# Shaping a minibinder for a 20 kDa chaperonin

The surface this binder covers is a patch of hydrophobic and polar side chains on the target's β-strands, flanked by a long loop and the C-terminal tail. The target is the chloroplastic 20 kDa chaperonin from Sporadotrichida, possibly a single domain of it, and the binder has 87 residues.

Target sequence: MLHFKRLAPLANRVLVRKAEPLQKTKGGIIIADVAKHEQFFGEVVQTGPGLLLNNGVFRENVVKVGQTVLLPGYSGQKIKLADENEYYLYRDDDVIGVLEDPAKI

Starting design: SNHSFVPANLILKRGGEEEPVTLLAWKRNGRTALYFYDYDTGELTAEPFELTEEPLKKVLRKMLAPYEGVTEEDIDELAKAFIKAIQ

Structure prediction before any mutation:
């Protein structure tokens, strides 16, 4: 059985890796059950080229590989790659924002 | 590239309502920051910290001060967990 090593997203799609959250603490304020708390952050691992609009203008994707992003409150399409990590496909225009390096703020 | 990030998903209470909050410890190029996001209000903030317990606890106290029921023990546990995970 062969698993893909990478996925090249098409059009305006972005492939995002989500990190494992911290486990529940003794005090109980951390939620360990990720099914009840959507993951809002991810790292961009691949990005598609963009979208050719109906007026003939090509709109490039704005997110770049390596950026940490804030995600919408829904799950993207889940993809499992050869490294056994779970990735999620989102549309570039559905990504809420890119987290800036705090040293630049 | 030399970076990592670690989320903590919290349910915090303010004004009698429970709000989902994510804290994200972020490390890149030897620098660390804590991001705060409240999904219900849309509040998004960030603050850099030195990667040791007391600087991180100071940021945590500041970010979590508006919420009820967050104890110093909670702050200590969060800081230790973030430090351990973000290596």
């Amino acid at each position: 059985m062969l698993h893909f090593k990478r996925l090249a997203p098409l059009a305006n799609r972005v492939l995002v890796r989500k990190a494992e959250p911290l486990q529940k603490t003794k005090g109980g304020i951390i939620i360990a059950d990720v099914a009840k708390h959507e993951q809002f952050f991810g790292e961009v691992v691949q990005t598609g080229p963009g979208l050719l609009l109906n007026n003939g203008v090509f709109r490039e994707n704005v997110v770049k590989v390596g950026q940490t992003v804030l995600l919408p409150g829904y799950s993207g399409q889940k993809i499992k790659l050869a490294d056994e990590n779970e990735y999620y496909l989102y549309r570039d225009d559905d990504v809420i924002g890119v987290l800036e390096d705090p040293a630049k703020i | 590239s030399n970076h990592s990030f670690v989320p903590a998903n919290l349910i915090l209470k303010r004004g009698g309502e429970e709000e989902p909050v994510t804290l994200l410890a972020w490390k890149r190029n030897g620098r660390t920051a804590l991001y705060f996001y409240d999904y219900d209000t849309g509040e998004l903030t960030a603050e850099p910290f030195e990667l040791t317990e007391e600087p991180l606890k100071k940021v945590l106290r500041k970010m979590l001060a508006p919420y009820e029921g967050v104890t110093e023990e909670d702050i200590d546990e969060l800081a230790k967990a973030f430090i351990k995970a973000i290596q």

All structures and binding effects here come from computation rather than experiment. Each step mutates the working design, the best so far, and is compared with it.

## Step 1: R31Y, L78Y and F82K

Problem: Binder Arg31, in strand 3, touches target Ala103, while Leu78 and Phe82, in helix 2, meet target Ile30 and Leu22. What do R31Y, L78Y and F82K do together?

Solution: The predicted effect is strongly negative, and the mutations are dropped. No reliable complex emerges. Placing a charged lysine beside a leucine may be costly, but no single mutation can be blamed.

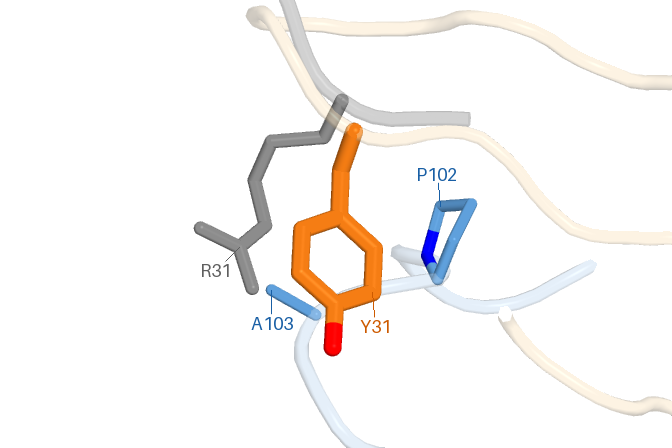
R31Y near target Pro102 and Ala103, with the old side chain gray, the new one orange and target residues blue. The close-ups each come from a single predicted structure, whose polar contacts are dashed; a bond that most other predictions lack is treated as absent in the text.

## Step 2: Y35E

Problem: Binder Tyr35, in strand 3, rests on target Leu99 and Pro102 and hydrogen-bonds to the Glu100 backbone. How does Y35E fare?

Solution: The modelled interaction gets much weaker, so tyrosine stays. The binder's placement becomes uncertain. Glutamate probably covers the hydrophobic residues poorly and repels the acidic ones nearby.

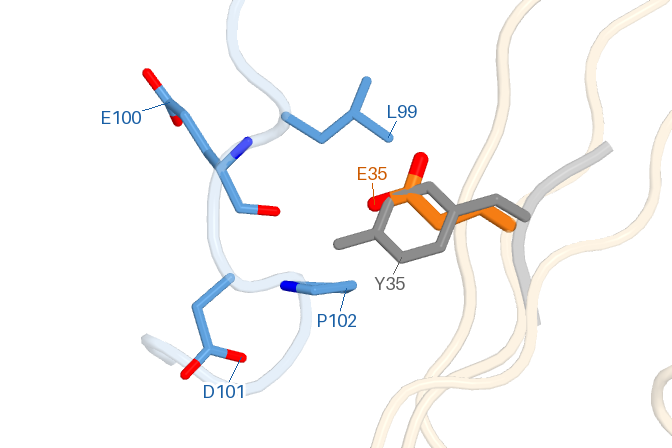
Y35E beside target Leu99, Glu100, Asp101 and Pro102.

## Step 3: I11V

Problem: Binder Ile11, in strand 1, lies against target Ile31. What happens when I11V removes a carbon?

Solution: The predicted effect is neutral, and isoleucine remains. Valine touches target Ala32 instead, apparently trading one hydrophobic contact for another.

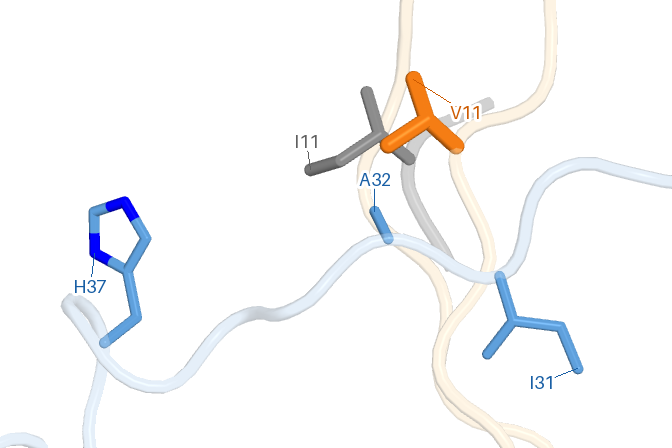
I11V with target Ile31, Ala32 and His37.

## Step 4: R31M

Problem: Binder Arg31 contacts target Ala103. What follows when R31M removes its charge?

Solution: The modelled interaction is essentially unchanged, so arginine stays. Methionine keeps the contact, binder Trp26 reaches target Leu99 and Glu100, and binder Arg28 forms a salt bridge with target Asp101. The charge at position 31 seems dispensable.

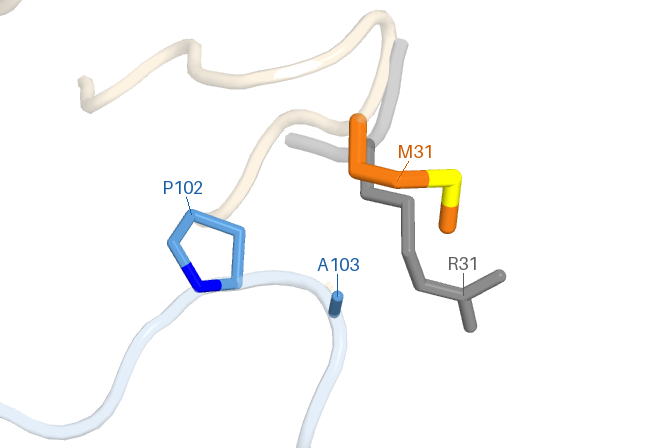
R31M near target Pro102 and Ala103.

## Step 5: L44E

Problem: Binder Leu44, in strand 4, only grazes target Leu70. What does L44E do?

Solution: The predicted effect is negative, and leucine is retained. There is no dependable bound model to explain this, though leucine may support the binder's sheet or shelter the hydrophobic interface.

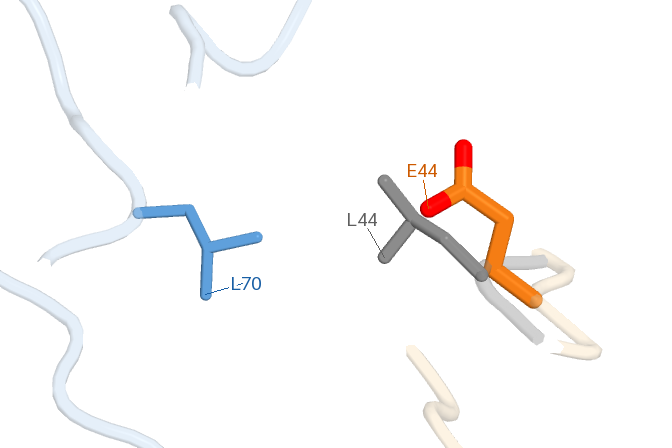
L44E near target Leu70.

## Step 6: E77D

Problem: Binder Glu77, in helix 2, touches target Thr25 and hydrogen-bonds to the Gly27 backbone. How does shortening it with E77D turn out?

Solution: The modelled interaction holds about level, and the working design stands. Aspartate keeps both contacts, which may explain the tolerance, although binder Asn9 and Ile11 lose their hold on target Ile31.

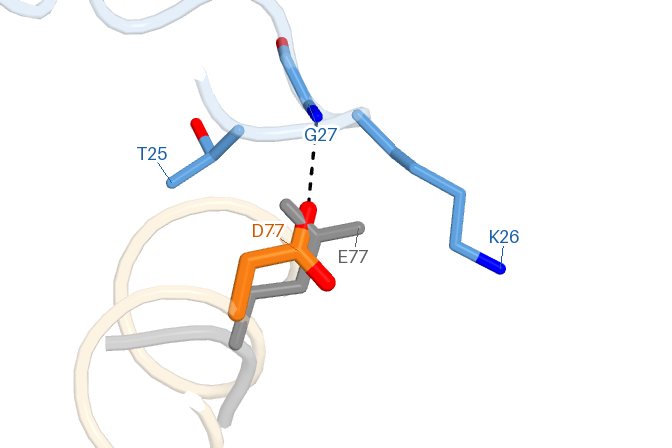
E77D beside target Thr25, Lys26 and Gly27.

## Step 7: P20E

Problem: Binder Pro20, in strand 2, sits against target His37. What is the effect of P20E?

Solution: The predicted effect is positive, and P20E enters the working design. Glutamate still touches His37, and binder Phe5 gains contact with target Arg17. A flexible, acidic residue may suit both the strand and the histidine better than proline.

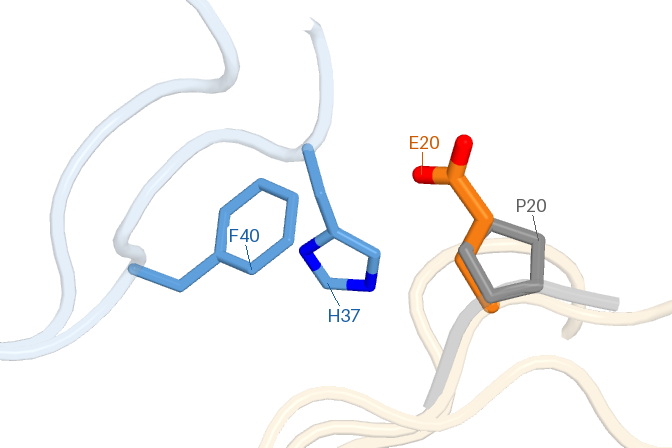
P20E with target His37 and Phe40.

## Step 8: E20Q

Problem: The binder's new Glu20 contacts target His37. What happens when E20Q keeps its shape but removes its charge?

Solution: The modelled interaction gets weaker, so glutamate stays. Glutamine touches and hydrogen-bonds to His37, but binder Asn9 loses that histidine, and binder Phe5 loses target Arg17 and Lys18. Between these similar side chains, the charge appears to help.

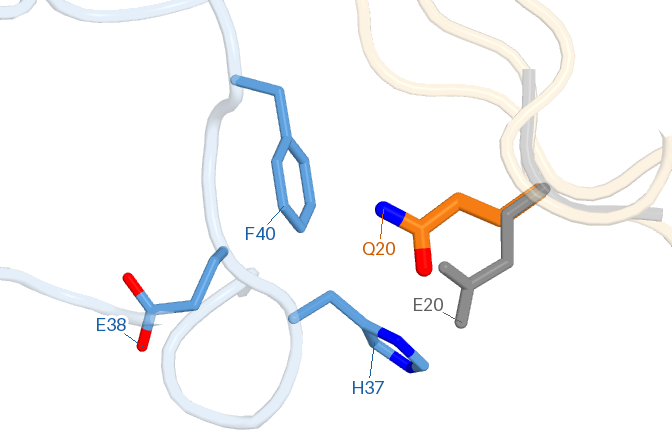
E20Q with target His37, Glu38 and Phe40.

## Step 9: F5M, P7A and T32A

Problem: In binder strand 1, Phe5 touches target Arg17 through Ala19, Gly42 and Glu43. Binder Pro7 lies along target Ala19 through Pro21 and shares a backbone hydrogen bond with Leu22. Binder Thr32, in strand 3, has no consistent partner. What do F5M, P7A and T32A do?

Solution: The modelled interaction gets stronger, and all three are carried forward. Met5 trades target Arg17 and Lys18 for Thr68, and Ala32 brushes target Pro102. Met5 and Ala7 both gain backbone hydrogen bonds to target Glu20. Alanine supplies the backbone NH that proline lacks, plausibly improving strand pairing, though its contribution is not isolated.

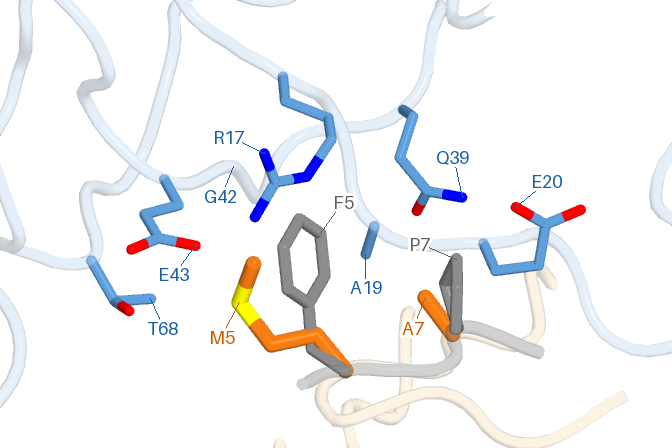
F5M and P7A with target residues including Arg17, Ala19, Glu20 and Thr68.

## Step 10: T22S

Problem: Binder Thr22, in strand 2, presses against target Phe41. What comes of removing its methyl group with T22S?

Solution: The predicted effect is strongly negative, and threonine remains. Serine only skims target Gln39 and Phe41, while binder Trp26, Arg28 and Tyr35 exchange tail contacts for strand contacts. The methyl probably fills space beside the ring, and threonine's branching may also steady the binder's strand.

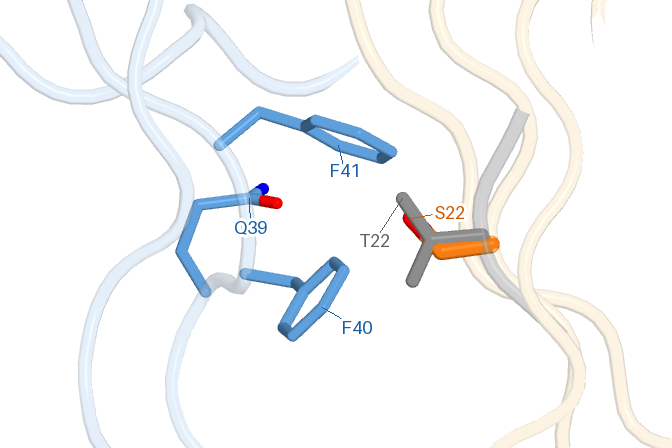
T22S beside target Gln39, Phe40 and Phe41.

## Step 11: E20L, P48R and A85V

Problem: Binder Glu20 now touches target Ala35 and hydrogen-bonds to His37. Binder Pro48, in strand 4, meets target Ile105, and Ala85, in helix 2, grazes target Leu22. How do E20L, P48R and A85V fare?

Solution: Little changes in the modelled interaction, and none is kept. Leu20 contacts target His37 and Phe40, Arg48 contacts target Pro102 and Ile105, and Val85 remains peripheral. New packing may offset the lost polar contact, but opposing effects could be hidden.

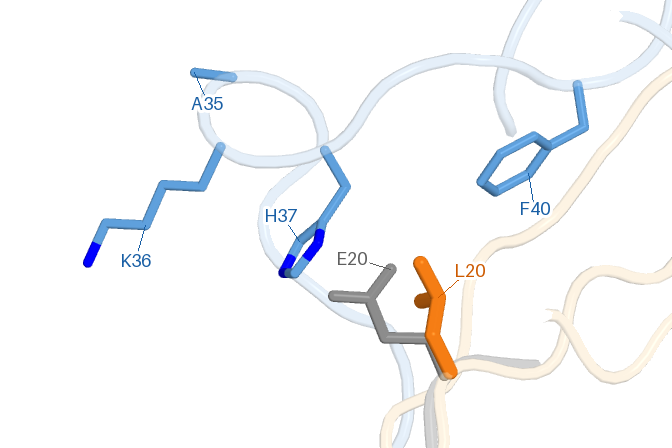
E20L with target Ala35, Lys36, His37 and Phe40.

## Step 12: F82M

Problem: Binder Phe82, in helix 2, rests on target Leu22. What does F82M do?

Solution: The predicted effect is positive, and Met82 joins the working design. It scarcely reaches Leu22, while binder His3 and Asn9 gain hydrogen bonds to target Glu43 and Gln39, and Met5 loses its backbone bond. The local contact does not explain the gain; perhaps a flexible side chain lets the binder settle differently.

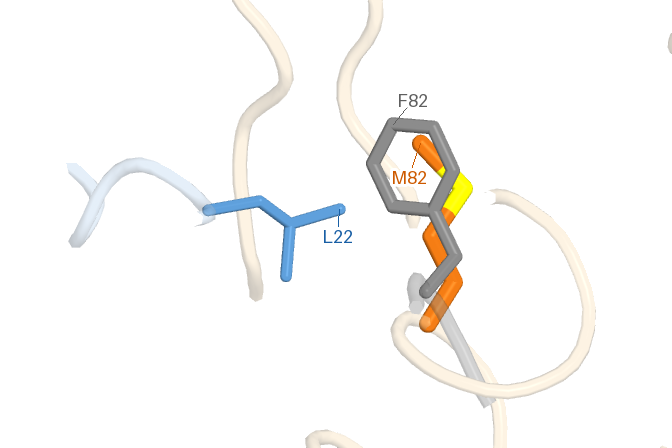
F82M near target Leu22.

## Step 13: A7P, Y37F and E77D

Problem: Binder Ala7 pairs with the backbone of target Glu20 and Leu22. Binder Tyr37, in strand 3, touches target Phe40, Phe41 and Leu70, and binder Glu77 meets target Thr25. What follows from A7P, Y37F and E77D?

Solution: The modelled interaction gets weaker, and the set is discarded. Phe37 and Asp77 keep their partners, but Pro7 cannot donate a hydrogen bond to target Glu20, and binder Asn9 loses its bond to target Gln39. Proline is the likeliest cause, though untested alone.

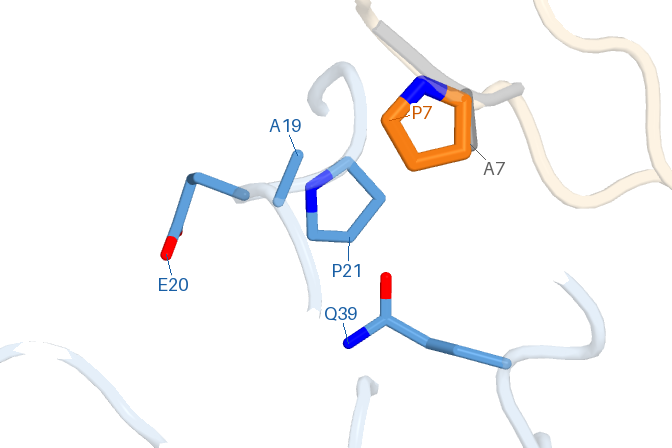
A7P with target Ala19, Glu20, Pro21 and Gln39.

## Step 14: L24K, A32G and Y39F

Problem: Binder Leu24, in strand 2, contacts target Phe41, and binder Ala32 brushes target Pro102. Tyr39, in a binder loop, meets target Phe40 and Gly73. How do L24K, A32G and Y39F turn out?

Solution: The predicted effect is large and negative, so all are dropped. The binder cannot be placed with confidence. Lysine may bury a charge against Phe41, and glycine may loosen strand 3, but the effects cannot be separated.

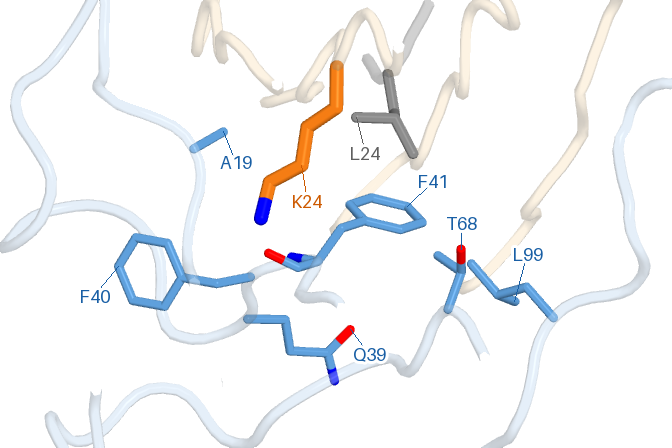
L24K among target residues including Phe41, Thr68 and Leu99.

## Step 15: M5F

Problem: Binder Met5 touches target Ala19 and Thr68. What happens when M5F restores the original ring?

Solution: The modelled interaction gets weaker, so methionine stays. Phenylalanine adds target Arg17, Gly42 and Glu43 as partners, while binder Arg28 loses target Pro102. Broader contact need not mean a better fit, and this reversal suggests that F5M contributes to the gain in step 9.

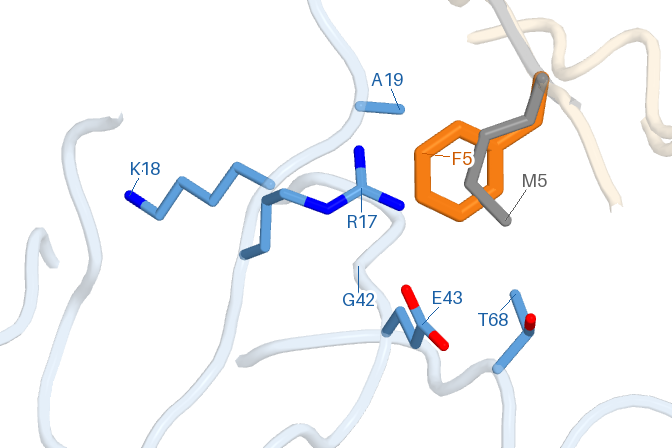
M5F with target residues including Arg17, Ala19, Glu43 and Thr68.

## Step 16: H3R, Y39N and E77D

Problem: Binder His3, in strand 1, hydrogen-bonds to target Glu43. Binder Tyr39 touches target Phe40 and Gly73, and binder Glu77 meets target Thr25. What do H3R, Y39N and E77D do?

Solution: Their predicted effect is negative, and none is adopted. Arg3 finds no lasting partner and Asn39 loses Gly73, while Asp77 hydrogen-bonds to the backbone of target Lys26 and Gly27. The losses presumably outweigh these new bonds.

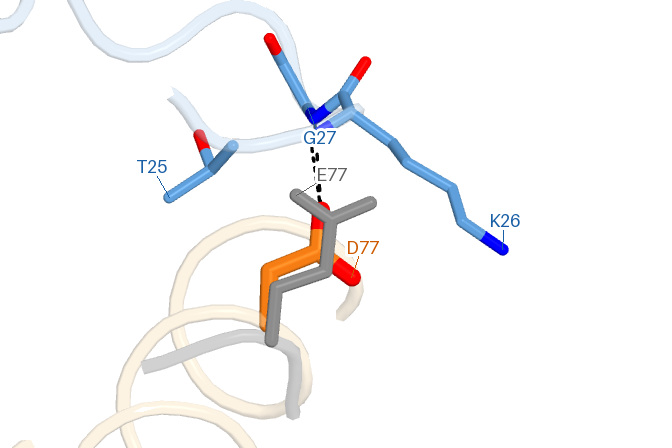
E77D with target Thr25, Lys26 and Gly27.

## Step 17: P48F

Problem: Binder Pro48 lies against target Ile105. How does an aromatic ring, through P48F, fare here?

Solution: The modelled interaction gets far weaker, and proline remains. Phenylalanine touches target Pro102 and Ile105, which lose contact with binder Arg28 and Tyr35 respectively. The ring may displace the tail from these partners.

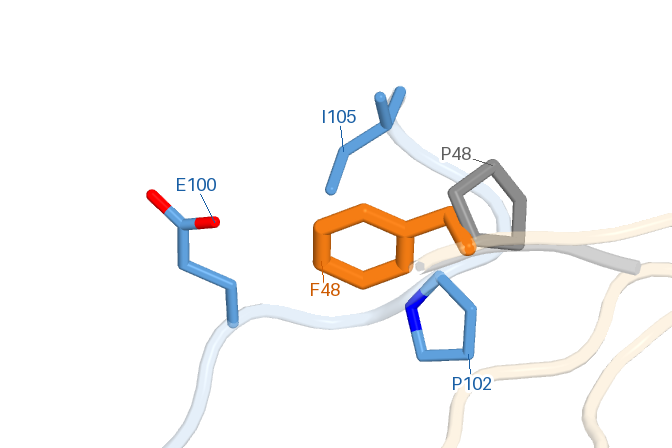
P48F near target Glu100, Pro102 and Ile105.

## Step 18: P48Y

Problem: Binder Pro48 still meets target Ile105. What does P48Y, whose ring carries a hydroxyl, do?

Solution: The predicted effect is strongly negative, so proline is kept. Tyrosine hydrogen-bonds to target Asp101 and touches Pro102 and Ala103. However, binder Arg28 loses its salt bridge to Asp101, and binder Met5 and Trp26 lose target Thr68. A bulky ring again seems to disturb the surrounding fit.

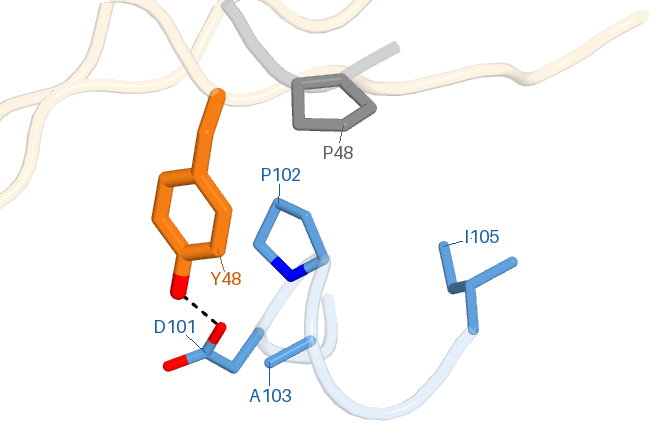
P48Y near target Asp101, Pro102, Ala103 and Ile105.

## What this target wants

The best design comes from step 12 and carries F5M, P7A, P20E, T32A and F82M. Its modelled interaction is much stronger than the starting design's, and its interface is confidently predicted.

Final design: SNHSMVAANLILKRGGEEEEVTLLAWKRNGRAALYFYDYDTGELTAEPFELTEEPLKKVLRKMLAPYEGVTEEDIDELAKAMIKAIQ

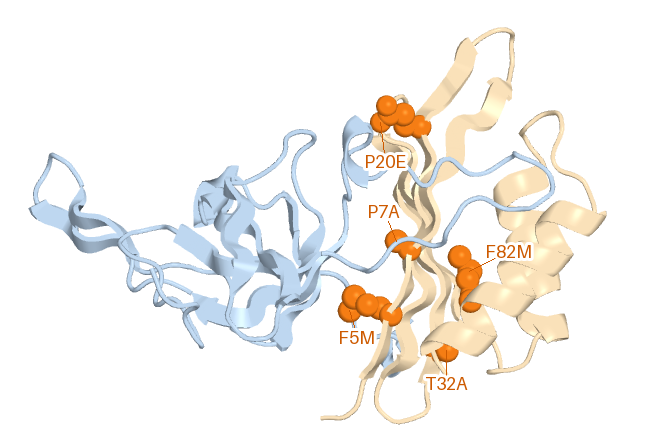
The final complex, with the target pale blue, the binder pale orange and the mutated side chains as orange spheres.

Along binder strand 1, the predictions favor methionine over phenylalanine at position 5 and, on evidence from combined mutations, alanine at 7 for backbone pairing and histidine at 3 facing target Glu43. Over target Phe41 they favor threonine at 22 and probably a hydrophobic residue at 24. Glutamate at 20 is preferred to proline or glutamine beside target His37, and methionine to phenylalanine at 82.

Against the target's tail, the predictions favor keeping binder Tyr35 and Pro48, alongside the contacts made by Trp26 and Arg28. They argue against glutamate at 35 or 44, serine at 22 and aromatic rings at 48.